Engineer: The target is an SMI1/KNR4 family protein from bacteria.

Target sequence: MKREILDRIEALGGNISLVEGKSLTEHLCNITFETVLYRKNVDTPWADADDEEPIEGLGDFIDKNIELYKESKEVFFNKLYEKYFILTEEPYGQYFWRGEMFTPFREGSSDFEEWNDMFTNDIYSFKKILGVTDNKVTDFVHLFYGYGYPDCIYVASQDVNTENPTVFATDHEEWFIEIDDEGDLEKYLQGFWTKEELRDYIEHRMDLWL

Starting minibinder: MSLKKAILNFKADLHIRLSMYGNKLERLLEKTGDEEEVLKAAEKMLGFLEKRIERHLKAIKKAAEEERRRKQ

This is the structural model for those sequences.
Amino acid sequence: MKREILDRIEALGGNISLVEGKSLTEHLCNITFETVLYRKNVDTPWADADDEEPIEGLGDFIDKNIELYKESKEVFFNKLYEKYFILTEEPYGQYFWRGEMFTPFREGSSDFEEWNDMFTNDIYSFKKILGVTDNKVTDFVHLFYGYGYPDCIYVASQDVNTENPTVFATDHEEWFIEIDDEGDLEKYLQGFWTKEELRDYIEHRMDLWL
Amino acid sequence: MSLKKAILNFKADLHIRLSMYGNKLERLLEKTGDEEEVLKAAEKMLGFLEKRIERHLKAIKKAAEEERRRKQ
């Protein structure tokens, strides 16, 4: 997997210290997170994402801690990180790293028993997956679980581009009947906030107001 | 694995499976109209769910034990 992708995962709070082996799945399944991730510019059921809050409730957090920001930026941001950059179900709409195999084509696996019949029809979305695997039937790595509506984010374990695979998304109603191509993994990971990026964003906004 | 991560994995996995199973049962009923076939599928899905719960309980127990050792 490309070094730039591993560096981005680490910048997002991923632990890459156990990444080893030869395969895409071995790399991804050895990555762990002890924090949730936040998408950039994502609508949530409770807020429009286009211009207001990169994290739901961030505005209220800033307002309540504005004097702390003026006194010590370091203490302010540490307080912010301790609230939002942990494993938490608050706020809403965050993503949880999974890094686990999903094996709907491995006979004898629980995933095969539960999911394989969803793939027995010629479904349009499965053709998209075959397009990145050179028409090979493939299992997946489940990368992310989207909190709230259990949308799931995958890569095909047999993607021919082992350095920068294609990311696929399912929704909580259609699953693999309707699957979206989210682009390559390097680009997809740019769509999350790092702590550093979020701090820079907040500092820029606060410098305009103060 | 931290205990918080193990609990989260449990919640996420159950949420995904319950949503999927509900959709599959509803579609099976609409497609076939066969109550006996829907019941058989639901019983099979309950068996899958039980196995997943057991795996998550083991993972939570392991994570809890590791957390207690770290606090000592």

Analyst: All structures and binding effects here are computed predictions, not measurements.

Engineer: Characterise the outcome of S19Y/M20L/K24Q, in the binder's first helix. S19 touches target P150, M20 meets target W115 and W175, and K24 bonds to target D117 and the E114 backbone.

Analyst: Improved predicted binding, so all three carry forward. Y19 contacts target Y149, P150 and H172. L20 keeps both tryptophans and, like Q24, reaches target M118. Broader packing probably outweighs the lost salt bridges, though no single mutation can be credited.

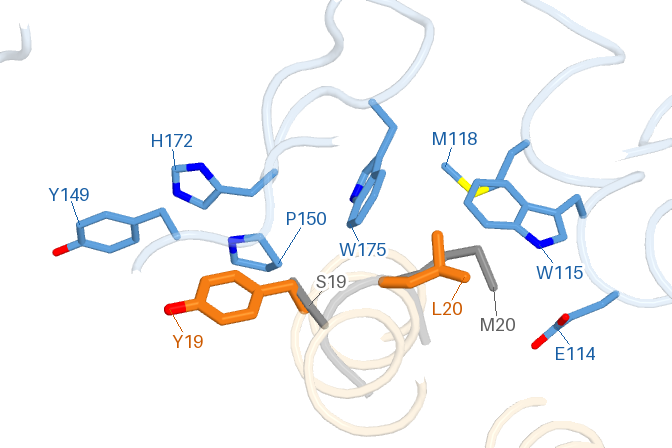
Binder M20L and S19Y (old side chains gray, new orange) with target W115, M118, P150 and W175 (blue). These views use one predicted model apiece and draw its polar contacts as dashes; some don't hold up in repeat predictions, and the text doesn't count them.

Engineer: Quick check on S2A/D13E/K44F: gain, loss, or wash? Loop residue S2 hydrogen-bonds to target E34, D13 pairs with target R98 near E100, and second-helix K44 grazes target D117.

Analyst: A predicted loss. E13 keeps the salt bridge, but A2 and F44 make no lasting contact. Losing the serine's hydrogen bond may contribute.

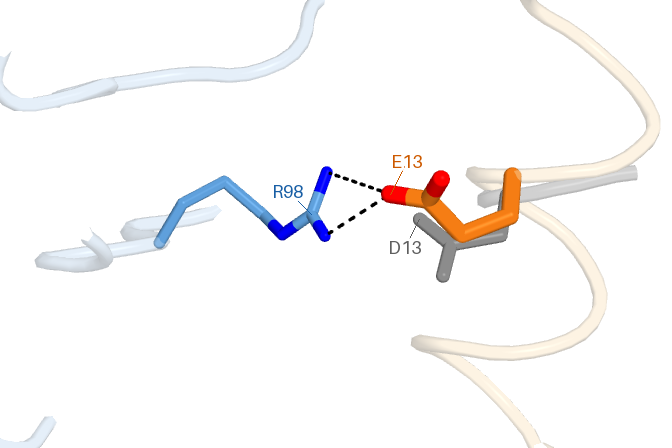
Binder D13E beside target R98.

Engineer: With H15G/L20F/Q24V, would binding suffer? H15 hydrogen-bonds to target Y145 and the G148 backbone and rests on P150. L20 and Q24 cover the target's patch around M118.

Analyst: Yes, it is predicted to suffer. F20 adds target Y124, but G15 and V24 hardly reach the target. Glycine removes the histidine's bonds and may also loosen the helix.

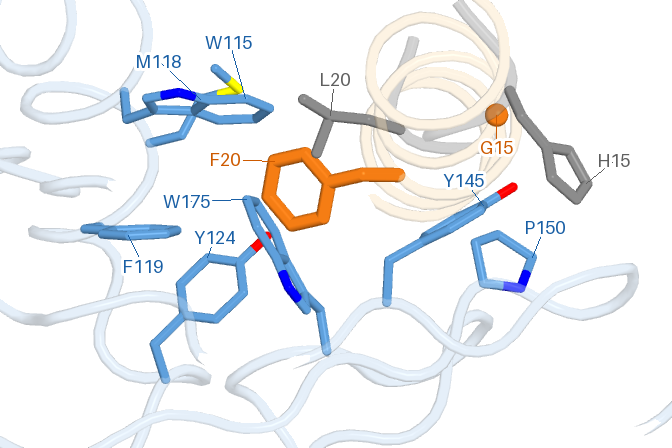
Binder L20F and H15G with target W115, Y124, Y145 and P150.

Engineer: Characterise L8G. This first-helix leucine lies against target L87, E89 and F96.

Analyst: Impaired binding in the model. G8 only brushes target R98, and binder S2 and K4 lose contacts too. A hydrophobic side chain here seems to anchor the start of the helix.

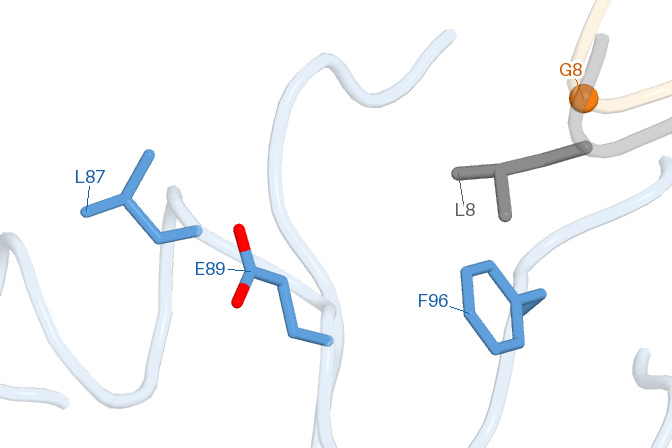
Binder L8G with target L87, E89 and F96.

Engineer: Gain, loss, or wash for S2R/H15E/I16M/F48L? S2 bonds to target E34, and H15 to target Y145 and G148. I16 sits against target Y145, C152 and W175, and second-helix F48 against target E113 and E114.

Analyst: A large predicted loss. The binder cannot be placed reliably, so contacts offer no explanation. Altering both central residues, H15 and I16, is a plausible cause.

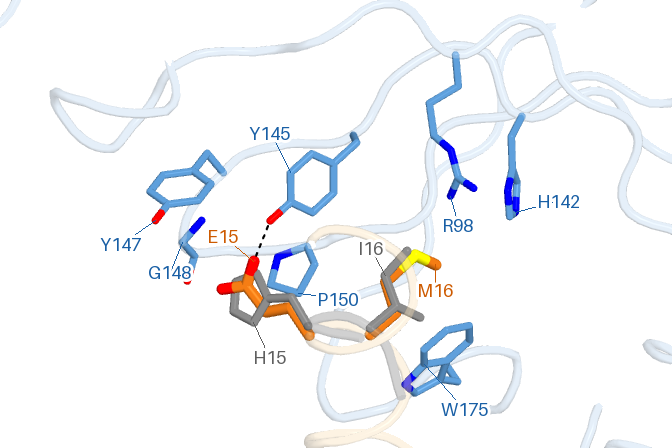
Binder I16M and H15E with target Y145, P150 and W175.

Engineer: Would K4N/H15Y/R27E hurt binding? K4 holds target L87, H15 bridges target Y145 and G148, and R27 skims target I177.

Analyst: Yes, predicted binding suffers greatly. N4 scarcely reaches target L87, E27 has no steady partner, and Y15 leans on target Y147 without the histidine's hydrogen bonds. The first helix probably loses its grip in several places.

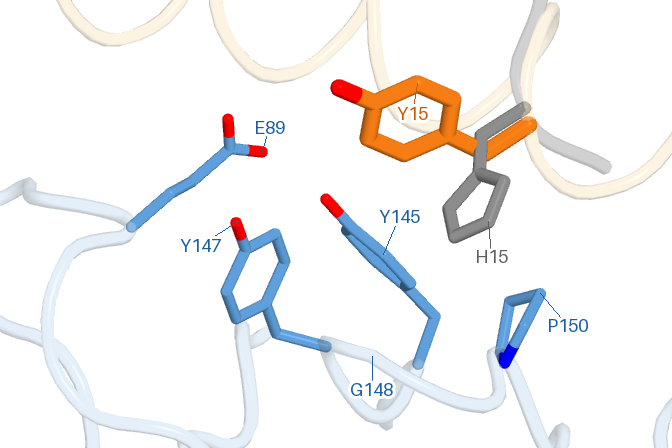
Binder H15Y with target Y145, Y147 and G148.

Engineer: Characterise K5N/A12F/H15Y/Y21H. K5 touches target L87 and bonds to the W97 backbone, A12 and H15 meet target Y145, and Y21 bonds to target E114.

Analyst: Impaired predicted binding. F12 spreads across target E89, F96, Y145 and Y147, and H21 keeps the bond. However, N5 and Y15 lose hydrogen bonds, binder I16 leaves target W175, and binder Y19 leaves target Y149 and P150. The added bulk may displace the helix.

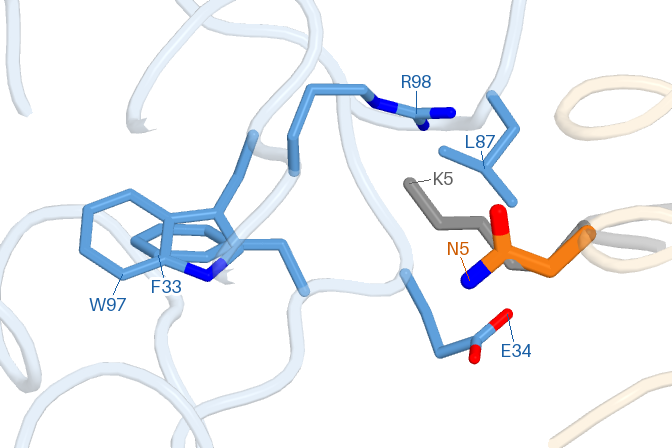
Binder K5N with target L87 and W97.

Engineer: Quick check on A12F/Y21L/F48W: gain, loss, or wash? A12 touches target Y145, while Y21 and F48 share target E114.

Analyst: A computed loss. F12 adds target F96 and W48 hydrogen-bonds to target E113, but L21 loses contact, and binder D13 parts from target R98. The new contacts apparently cannot compensate.

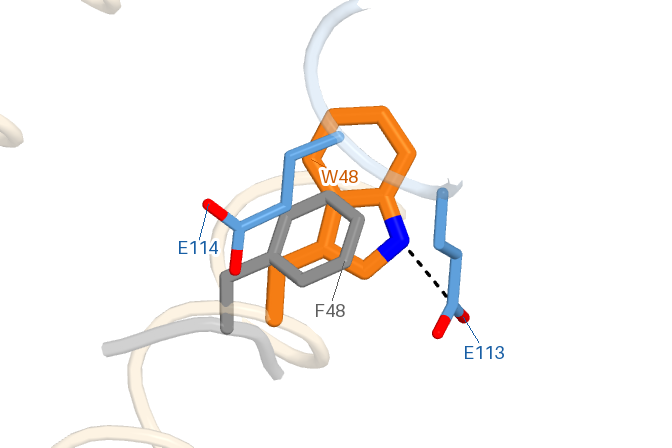
Binder F48W with target E113 and E114.

Engineer: If H15Y/Y19S/Q24K were made, would binding suffer? H15 and Y19 hold the target's loop around P150, and Q24 touches target M118.

Analyst: Yes, severely in the prediction, with no dependable binding position. This candidate reverses two earlier mutations and plausibly weakens both holds on that loop.

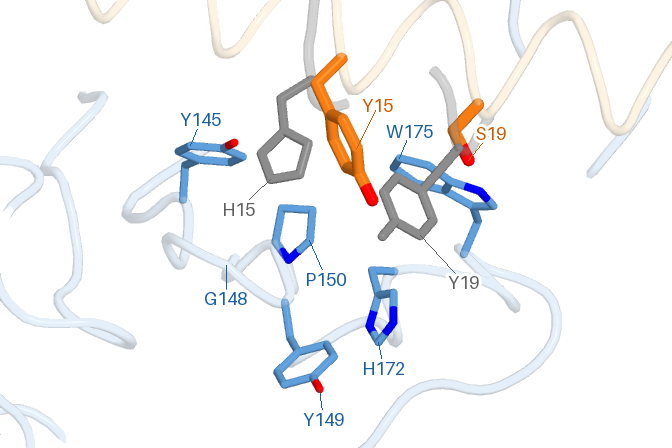
Binder H15Y and Y19S with target Y149, P150 and H172.

Engineer: Characterise S2N/L8Y/I16W/R27H. S2 bonds to target E34, L8 covers target L87 and F96, I16 nestles among target Y145, C152 and W175, and R27 grazes target I177.

Analyst: Greatly impaired predicted binding, with no trustworthy arrangement to inspect. Large aromatics at binder positions 8 and 16 may overfill spaces suited to aliphatic side chains.

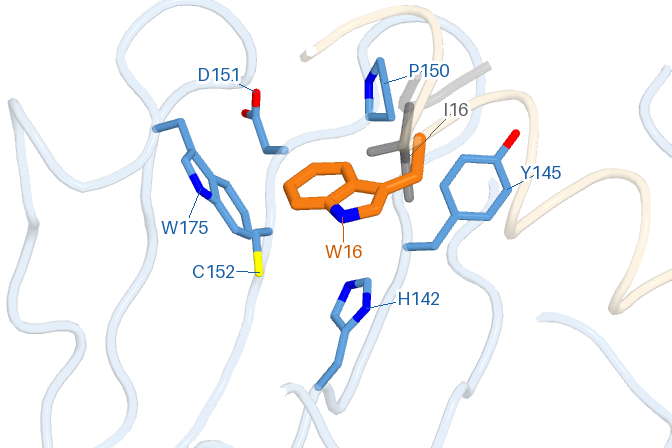
Binder I16W with target Y145, C152 and W175.

Engineer: Gain, loss, or wash for K61E? This second-helix lysine has no lasting target contact.

Analyst: A predicted gain, making this the best design so far. E61 has no target partner either, so contacts don't explain it. An effect on the binder's own charge balance is possible.

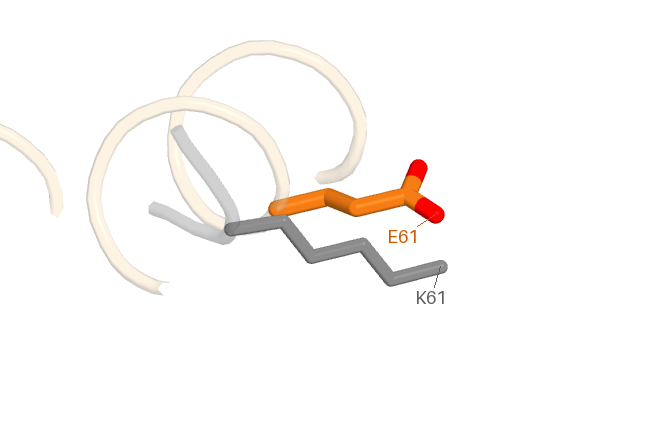
Binder K61E, with no target residue close enough to draw.

Engineer: Would binding suffer with L8I/H15W/E37K? L8 touches target L87, E89 and F96, H15 bonds to target Y145 and G148, and second-helix E37 is outside the interface.

Analyst: Yes, it is expected to. I8 loses target E89, W15 keeps target G148 and P150 but loses Y145, and K37 stays out of contact. Binder N23 also loses its bond to the target's H172 backbone. The missing hydrogen bonds may matter.

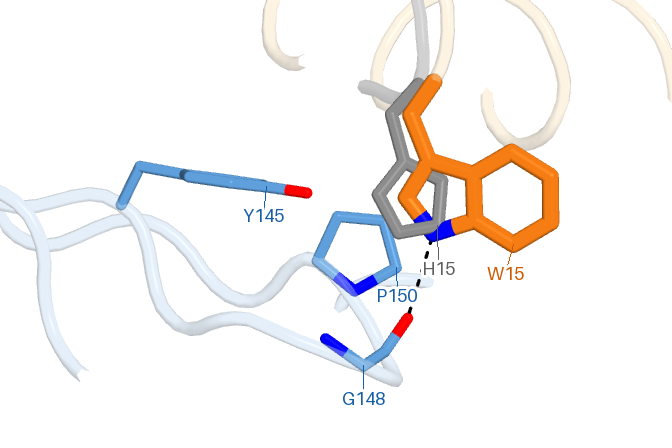
Binder H15W with target Y145, G148 and P150.

Engineer: Characterise H15W alone, replacing the histidine against target Y145, G148 and P150.

Analyst: Impaired binding in the model. Tryptophan again gives up target Y145, and binder K51 and R52 lose salt bridges to target E113 and D111. In this setting, the larger ring seems to bring no compensating contact.

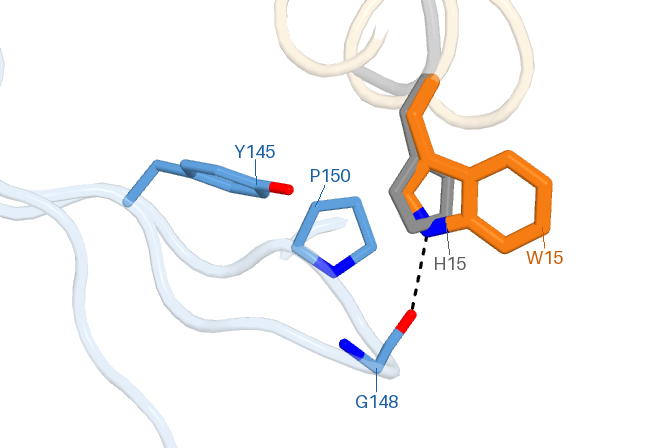
Binder H15W beside target Y145, G148 and P150.

Engineer: Quick check on L8I/H15W/H56N/K58E: gain, loss, or wash? L8 meets target L87, E89 and F96, and H15 meets target Y145, G148 and P150. Second-helix H56 and K58 have no target partners.

Analyst: A predicted gain, and all four carry forward. I8 retains target L87 and F96, while W15 now lies across target Y147, G148 and P150. Binder N9 adds packing against target R98, and binder I16 against target P150. N56 and E58 remain outside the interface. Since L8I/H15W loses alongside E37K, the second-helix changes may influence how the first helix sits.

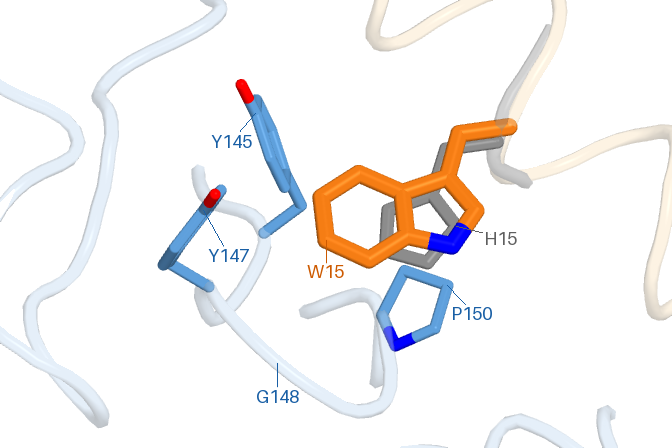
Binder H15W with target Y145, Y147, G148 and P150.

Engineer: If R27V were made, would binding suffer? R27, late in the first helix, now hydrogen-bonds to the target's E173 backbone.

Analyst: Yes, predicted binding suffers. V27 touches target I123 and binder Q24 bonds to target Y124, but the backbone bond disappears and binder I8 leaves target L87. Arginine's reach and charge probably suit that acidic loop better.

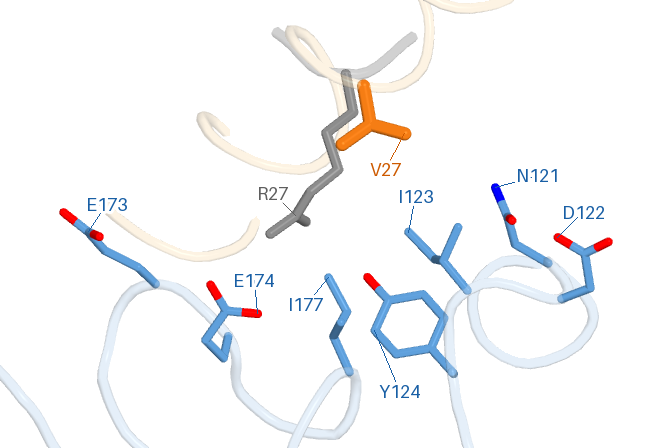
Binder R27V with target I123, Y124, E173 and E174.

Engineer: Which design is best overall?

Analyst: The one carrying L8I/H15W/S19Y/M20L/K24Q/H56N/K58E/K61E. It is predicted to bind far better than the start, with a confidently modelled interface.

Final sequence: MSLKKAIINFKADLWIRLYLYGNQLERLLEKTGDEEEVLKAAEKMLGFLEKRIERNLEAIEKAAEEERRRKQ

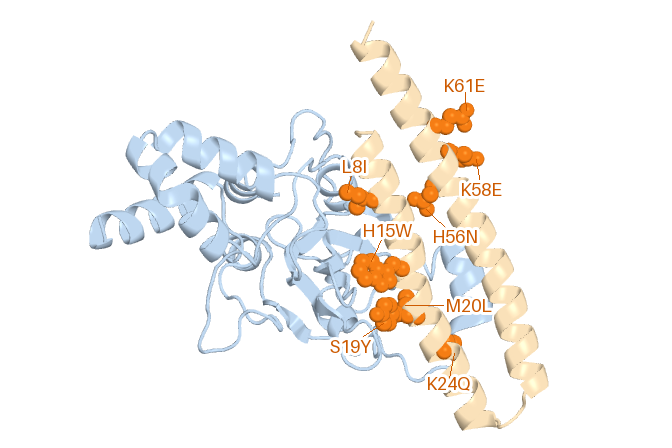
The final complex, target pale blue and binder pale orange, with mutated side chains as orange spheres.

Engineer: What does this target want from a binder?

Analyst: The predictions favor a hydrophobic face along the first helix. That means leucine or isoleucine at 8 against target L87 and F96, small A12 and branched I16 against target Y145, aromatic Y19 on the target's P150 loop, and L20 against target W175. Position 15 depends on context: histidine supplies hydrogen bonds, while tryptophan comes out ahead only with L8I/H56N/K58E.

Around that face, they favor polar partners: binder S2 for target E34, N9 and D13 for target R98, Y21 for target E114, Q24 for the target's M118 backbone, and R27 for its E173 backbone. Binder R17, K51 and R52 supply positive charge to the target's acidic D111, E113 and E114, with binder F48 packed alongside.

They disfavor glycine at 8 and valine at 27. Candidates with glycine, glutamate or tyrosine at 15, phenylalanine at 12, or methionine or tryptophan at 16 also lose, though always with other mutations present. Avoid adding bulk at the expense of existing contacts.